# Reading a binder against a BrnT toxin, one swap at a time

What are we trying to hold on to? The target is a BrnT family toxin from Hyphomicrobiales, possibly only one domain of it. BrnT proteins are the toxin half of bacterial toxin-antitoxin pairs.

Target sequence: MGQNATCSWHDEKREIVFRSRGIDFADLEAFFCDSQAIVRLDDRRDYGEQRFNMLAREFGVVLNITFTPRAGRYHLISARIANRKEREIYAEAKR

What does its site offer? There is a greasy floor on the strands, with I38, V39, L41, F52, M54 and F67, and a helical patch around A30, F31, F32 and C33. Near that patch lie acidic residues, D24, D27 and E29, while R40 and R44 add positive charge elsewhere.

The binder is a 67-residue miniprotein with a long loop at its start, then helices.

Starting binder sequence: QPSGPWVRAGSRSSSSSVEAVLAMMMYFRSSKSSAELEAIRERFRRRLGAAARTGRLRLLLRLRREQ

Predicted structure:
Amino acid sequence: MGQNATCSWHDEKREIVFRSRGIDFADLEAFFCDSQAIVRLDDRRDYGEQRFNMLAREFGVVLNITFTPRAGRYHLISARIANRKEREIYAEAKR
Amino acid sequence: QPSGPWVRAGSRSSSSSVEAVLAMMMYFRSSKSSAELEAIRERFRRRLGAAARTGRLRLLLRLRREQ
């Protein structure tokens, strides 16, 4: 179990996502600073807990971040670069 | 099975759990000073620059930007 002041994560998942995508969970607190972030419930399956997808932008990059609130932190489950459709959705929601 | 709609902070949602998450996110941002928010962004900016030097994140970001 890894964490900083804002987020938590499983260390094995942090390593997998960093190696495969170059995205480090420890750096994602900045994306929760995006006042234009949009969120949806991730209900694609029964996870036994509520999971959320967030589209957020920092430094020119829009990410799709999957998380669940846990013990006062955002528990990070996954992160990837937003695809074209998601970037369009984010841009339209921003107004 | 369709996912629920994307919701921005300050918008109404039919999902009380989404509204609770958005409220938590607004509280997070409002509870930090401007200096703290800038420090968070600077750490990410520095980290992104390092990943760009090694090629892993920069490559992924370049591919996405060129779409």
């Amino acid at each position: 179990m890894g964490q900083n002041a804002t987020c938590s994560w499983h260390d094995e998942k942090r390593e997998i996502v960093f190696r495969s995508r170059g995205i480090d969970f420890a750096d994602l607190e900045a994306f929760f600073c995006d006042s234009q972030a949009i969120v949806r419930l991730d209900d694609r399956r029964d996870y036994g807990e509520q999971r959320f997808n967030m589209l957020a932008r920092e430094f020119g990059v829009v990410l799709n971040i999957t998380f669940t609130p846990r013990a006062g932190r955002y528990h990070l489950i996954s992160a990837r670069i937003a695809n074209r459709k998601e970037r369009e959705i984010y841009a339209e929601a921003k107004r | 099975q369709p996912s629920g709609p994307w919701v921005r902070a300050g918008s109404r949602s039919s999902s009380s759990s989404v509204e609770a998450v958005l409220a938590m996110m607004m509280y997070f941002r409002s509870s930090k000073s401007s200096a703290e928010l800038e420090a968070i962004r600077e750490r990410f900016r520095r980290r992104l620059g390092a990943a760009a030097r090694t090629g892993r994140l920069r490559l992924l970001l370049r591919l996405r930007r060129e779409q």

Every structure and every verdict here is computed: a structure prediction model judged how good each interface looked, and no laboratory has tested any of it. Each step alters the template, meaning the best design so far, and a swap is kept only if the prediction improves.

## 1. A9->V

Could you give a verdict on A9->V, in the binder's first loop: a help, a hindrance, or neither for binding the target?

Result: A help, by prediction, and V9 joins the template. A9 only grazes the target's A37. V9 rests against A37 and pairs with it backbone to backbone. The likely reason is the extra hydrophobic surface of valine beside a small hydrophobic neighbor. Nearby, P2 also gains contact with R40, D42 and R44 of the target.

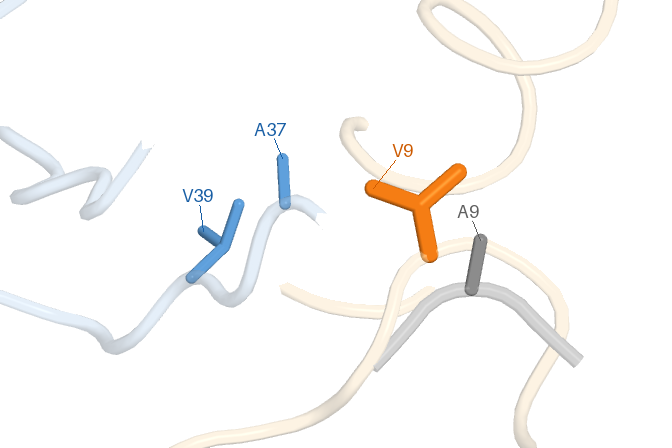
A9->V in close-up, with the old side chain gray, the new one orange, and target residues A37 and V39 blue. Dashes in these pictures mark polar contacts in a single prediction; only those that persist from model to model count as bonds in the text.

## 2. Q1->D + R8->E + R47->L

Good or bad for binding: Q1->D + R8->E + R47->L, two swaps in the first loop and one in helix 2?

Result: Neither good nor bad, as modelled, so the template stays put. D1 gains a salt bridge with the target's R40, where Q1 merely came near R44. E8 still touches I38 and A93 but loses R8's hydrogen bonds to Q36 and to the backbone of A93. L47 keeps contact with D27 but gives up the salt bridge R47 had there. Perhaps the gain and the losses offset each other; made together, the three cannot be judged singly.

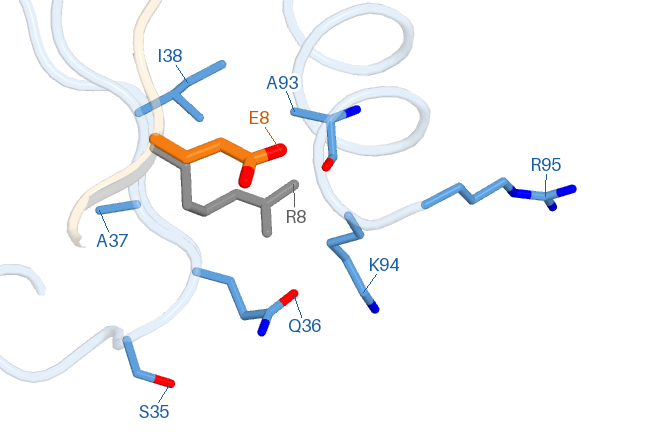
R8->E in close-up, near target residues Q36, I38, A93 and K94.

## 3. V21->T

Is V21->T, in the middle of helix 1, an upgrade?

Result: No, a predicted downgrade, and V21 stays. Both side chains touch the same three target residues, F52, F67 and P69. What differs, then? Threonine is close to valine in size but carries a polar hydroxyl, which probably suits these hydrophobic neighbors less well. M25 and R29 pick up new contacts nearby, yet the verdict is still worse.

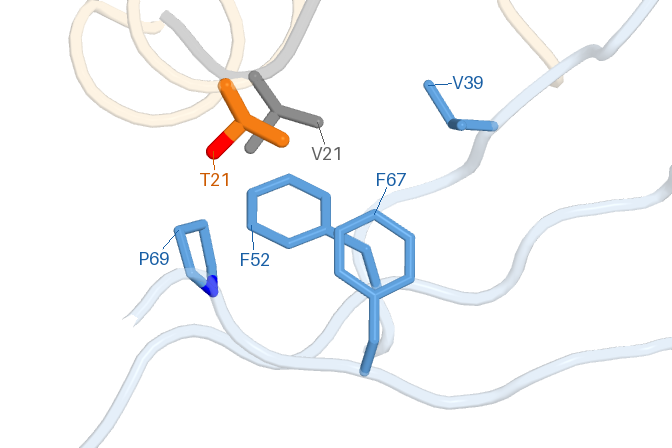
V21->T in close-up, facing target residues F52, F67 and P69.

## 4. M25->L

What is your verdict on M25->L, one turn further along helix 1: a help, a hindrance, or neither?

Result: Neither, really, according to the model, and M25 remains in the template. M25 lies against V39, M54 and Y74 of the target. L25 keeps M54 and Y74, and trades V39 for F32. One flexible hydrophobic side chain replaces another of similar size, which may be why so little changes.

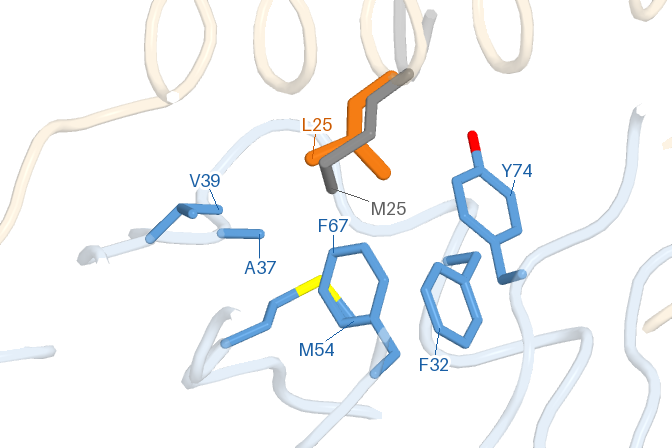
M25->L in close-up, among target residues F32, V39, M54 and Y74.

## 5. F44->V

Good or bad for binding: F44->V, in helix 2?

Result: Good, in the computed ranking, and V44 enters the template. F44 touches D27, A30, F31 and F59 of the target. V44 keeps three of these, loses F31 and gains E29. Elsewhere, L22 loses its contact with V39, and R58 its hydrogen bond to the backbone of R19. So why is it better? The contacts do not say; they show only that a smaller hydrophobic residue can serve here.

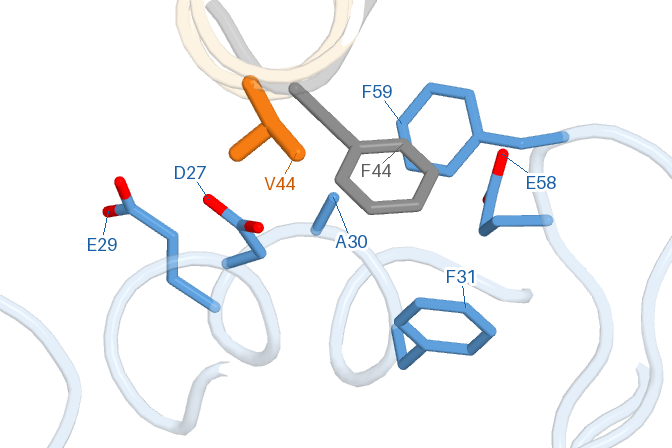
F44->V in close-up, beside target residues D27, E29, A30 and F59.

## 6. L57->R

Is L57->R, in the loop before helix 3, an upgrade?

Result: No, more of a sidegrade by prediction, and L57 stays. L57 has no lasting contact with the target, and R57 only skims F18. With so little touching the target before or after, a small effect is no surprise. Nearby, R29 moves its hydrogen bond from the backbone of D34 to that of C33, and L60 reaches F31.

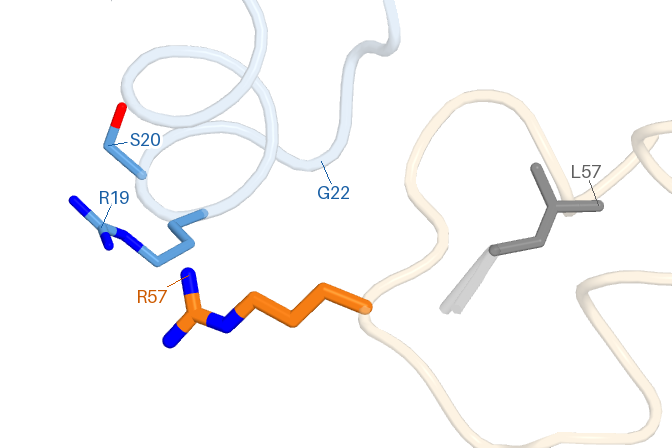
L57->R in close-up, with the old binder laid onto the new pose, near target residues R19, S20 and G22.

## 7. G10->L

Could you judge G10->L, in the first loop just after V9: a help, a hindrance, or neither?

Result: A hindrance, the model predicts, so G10 stays. The glycine has no steady contact, while L10 lies against the target's S35. Is more contact not better? Here P2 loses D42 and R44, and R8 loses Q36, although V18 gains R40, L41 and F52. Perhaps the bulk of leucine disturbs a loop that is better served by a residue with no side chain.

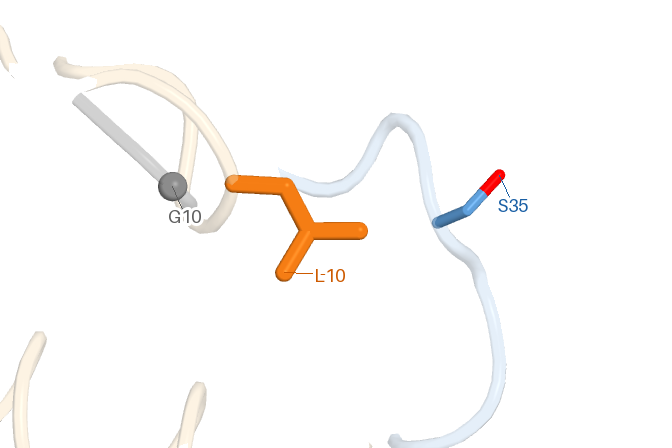
G10->L in close-up, next to target residue S35.

## 8. L63->Y

Good or bad for binding: L63->Y, in helix 3?

Result: Neither good nor bad, in the prediction, and L63 is retained. L63 touches the target's I81; Y63 touches both I81 and V61. Tyrosine brings a larger, aromatic side chain with a polar tip, and the additional contact buys no visible advantage.

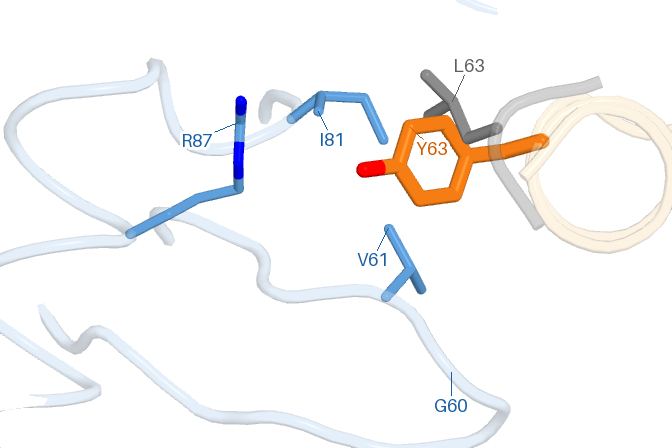
L63->Y in close-up, near target residues V61 and I81.

## 9. K32->M + L37->I + R58->S

Is K32->M + L37->I + R58->S an upgrade? The first sits in the loop between helices 1 and 2, the second in helix 2, the third in the loop before helix 3.

Result: Yes, a predicted upgrade, and all three swaps go into the template. K32 and R58 begin without steady contacts. M32 comes close to C33, I37 keeps L37's contact with C33, and the side chain of S58 hydrogen-bonds to the backbone of G22. L59 and L60 also gain I23 and F31, while R41 loses its hydrogen bond to the backbone of C33. The new bond at S58 may contribute, but the three arrived together, so none can claim the credit.

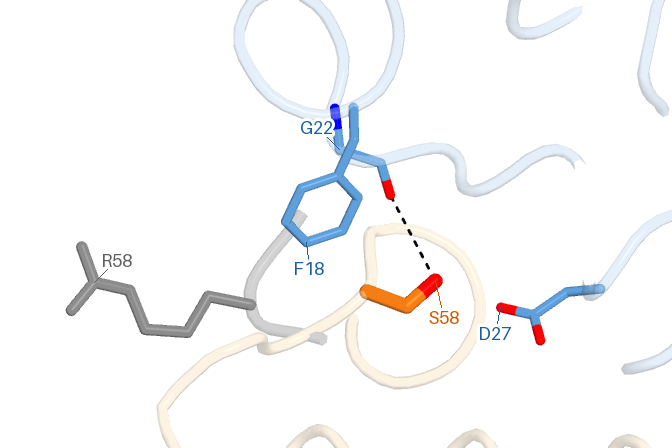
R58->S in close-up, with the old binder laid onto the new pose, near target residues F18, G22 and D27.

## 10. G10->L, on the updated template

The surroundings have changed, so what is the verdict on G10->L now: a help, a hindrance, or neither?

Result: A hindrance again, by prediction, and the glycine stays. L10 once more touches S35, where G10 touches nothing steadily. P2 now loses R40, D42 and R44 altogether, while S3 and V18 gain contacts around R40 and L41. The same inference holds: bulk at this point seems to unsettle the loop.

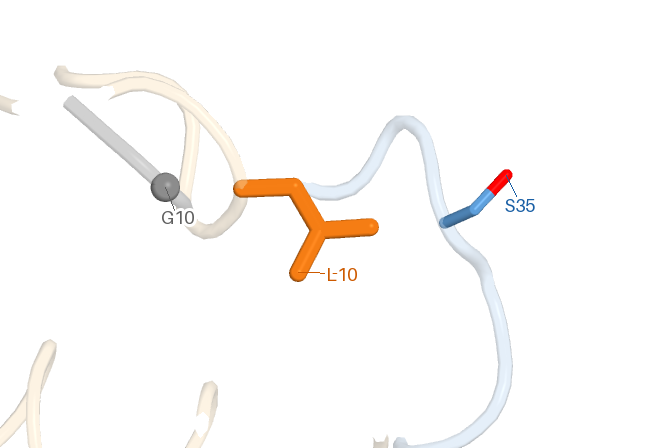
G10->L in close-up on the updated template, next to target residue S35.

## 11. W6->R

Good or bad for binding: W6->R, in the first loop?

Result: Bad, and by a large margin in the prediction; W6 stays. W6 touches seven target residues: I38, V39, R40, N53, M54, L55 and I89. R6 keeps none of them, and P2 loses its contacts too. The likely reason is that a charged side chain cannot replace a broad aromatic one on a mostly hydrophobic surface.

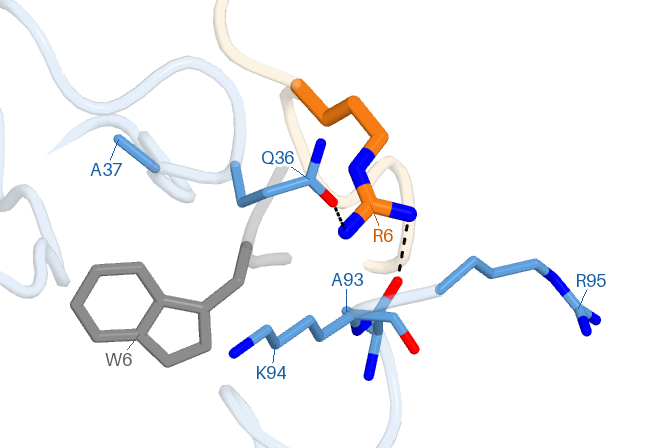
W6->R in close-up, with the old binder laid onto the new pose, near target residues Q36, A37, A93 and K94.

## 12. L48->G

Is L48->G, in helix 2, an upgrade?

Result: No, a severe downgrade as computed, and L48 stays. L48 touches D27 of the target, and G48 has nothing to touch it with. I40 also loses C33, and V44 loses E29, though S58 gains a hydrogen bond to D27. One lost contact looks small for so large a drop. Glycine tends to loosen helices, which may explain the rest.

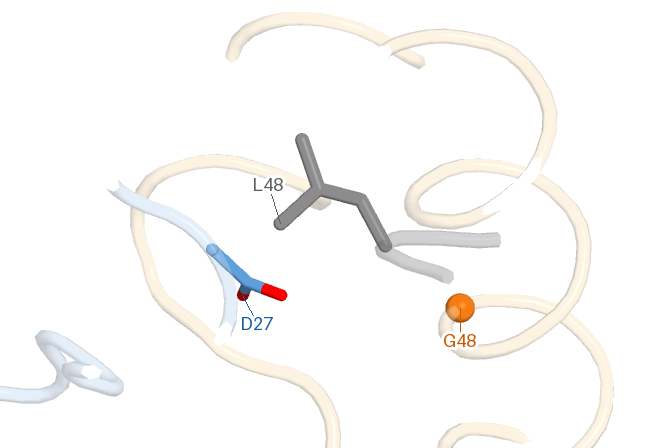
L48->G in close-up, near target residue D27.

## 13. M25->R + R43->Q + L60->K

What is the verdict on M25->R + R43->Q + L60->K, one swap in each helix: a help, a hindrance, or neither?

Result: A hindrance, and a large one by prediction, so the template is unchanged. Before the swaps, M25 touches F32, V39, M54 and Y74, R43 forms a salt bridge with E29, and L60 touches F31 and V61. Afterwards the model cannot settle on a binding arrangement, so there are no new contacts to trust. Two of the swaps put positive charge among hydrophobic residues, a plausible cause, but the blame cannot be divided.

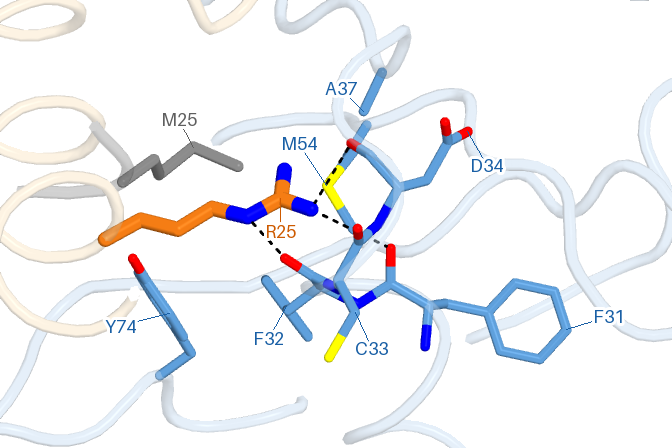
M25->R in close-up, near target residues F32, C33, M54 and Y74.

## 14. V44->K

Good or bad for binding: V44->K, back in helix 2?

Result: Bad, and far worse in the model's estimate; V44 stays. V44 touches D27, E29, A30 and F59. K44 keeps only F59. Shouldn't a positive charge enjoy two acidic neighbors? No salt bridge appears, and I37 and I40 both lose C33. Probably the charged lysine is a poor substitute for a compact hydrophobic residue here.

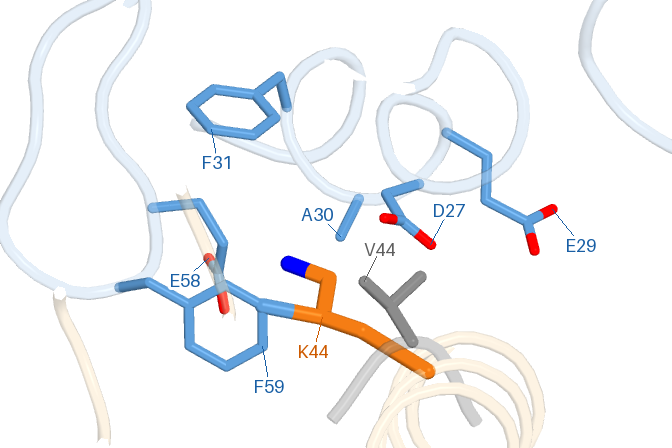
V44->K in close-up, beside target residues D27, E29, A30 and F59.

## 15. S58->L

Is S58->L, in the loop before helix 3, an upgrade?

Result: No, a downgrade by prediction, and S58 stays. The side chain of S58 hydrogen-bonds to the backbone of G22; L58 touches F18 instead. Leucine's side chain cannot form hydrogen bonds, which may account for the loss. P2 also lets go of R40, D42 and R44, at the far end of the binder's chain.

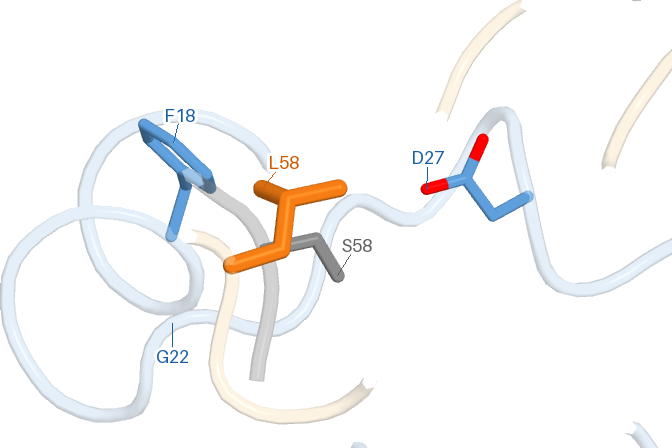
S58->L in close-up, near target residues F18, G22 and D27.

## 16. Q1->N

What do you make of Q1->N, at the very start of the binder: a help, a hindrance, or neither?

Result: Neither, as far as the model can tell, and Q1 remains. Q1 comes close to R44 without settling on it, and N1 does the same with D43 and R44. Both side chains are polar and uncharged, and neither has a firm hold.

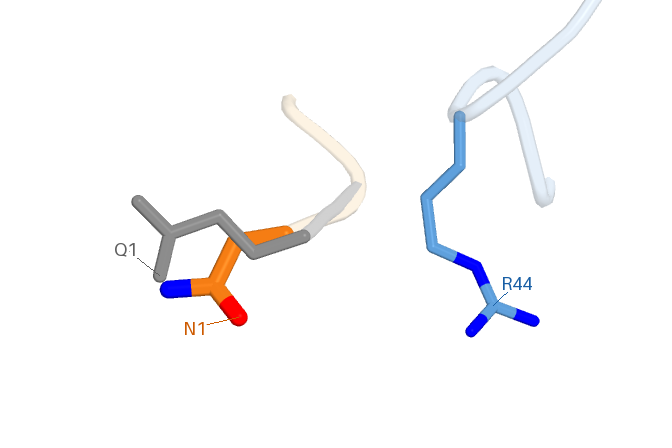
Q1->N in close-up, near target residue R44.

## 17. L63->W

Good or bad for binding: L63->W, in helix 3?

Result: Neither good nor bad, by prediction, and L63 keeps its place. L63 touches V61, and W63 touches V61 and I81. As with tyrosine at this position, a larger aromatic side chain reaches more of the target without a predicted benefit.

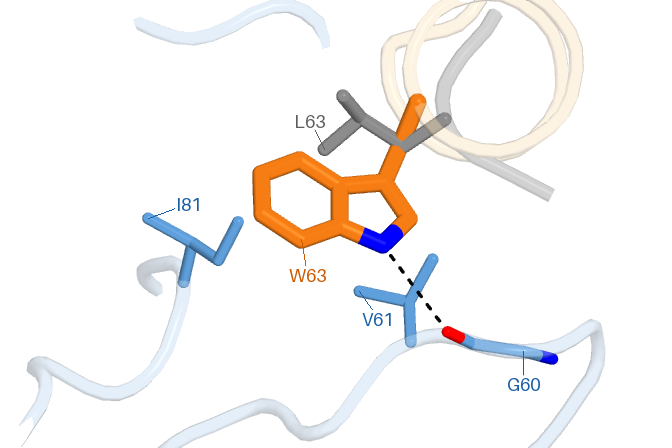
L63->W in close-up, near target residues V61 and I81.

## The design that stands

The best design overall is the template from step 9, carrying A9->V, F44->V, K32->M, L37->I and R58->S. It is predicted to be far better than the start, and the model is confident of its interface.

Final binder sequence: QPSGPWVRVGSRSSSSSVEAVLAMMMYFRSSMSSAEIEAIRERVRRRLGAAARTGRLSLLLRLRREQ

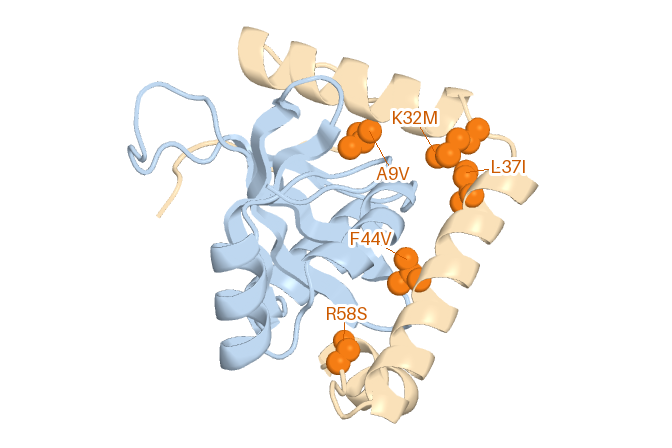
The whole final complex, with the target pale blue, the binder pale orange, and the side chains that differ from the start shown as orange spheres.

## What this target wants from a binder

Which positions carry the interface? In the first loop, the predictions favor a broad aromatic at W6, over the target's strands, and valine at V9, beside A37. They favor leaving G10 bare, since leucine fares worse there on two templates.

In helix 1, V21 should stay fully hydrophobic, because even threonine costs something. Position 25 accepts methionine or leucine; arginine looks risky, though it was tried only alongside two other swaps.

In helix 2, position 44 favors compact valine over phenylalanine, and lysine is much worse. L48 should not become glycine. R43 and R47 form salt bridges with the target's acidic residues, E29 for the first and D24 and D27 for the second. Keeping those charges seems sensible, but no step tests either alone.

Before helix 3, serine at 58 is favored over leucine, while its gain over arginine came in a group of three. Positions 1, 57 and 63 tolerate the single swaps tried.

What should be avoided? Above all, charge in place of the hydrophobic residues at 6 and 44, and bulk at G10. And remember that touching more of the target is no guarantee: L10, Y63 and W63 all gain contacts, and none is predicted to improve binding.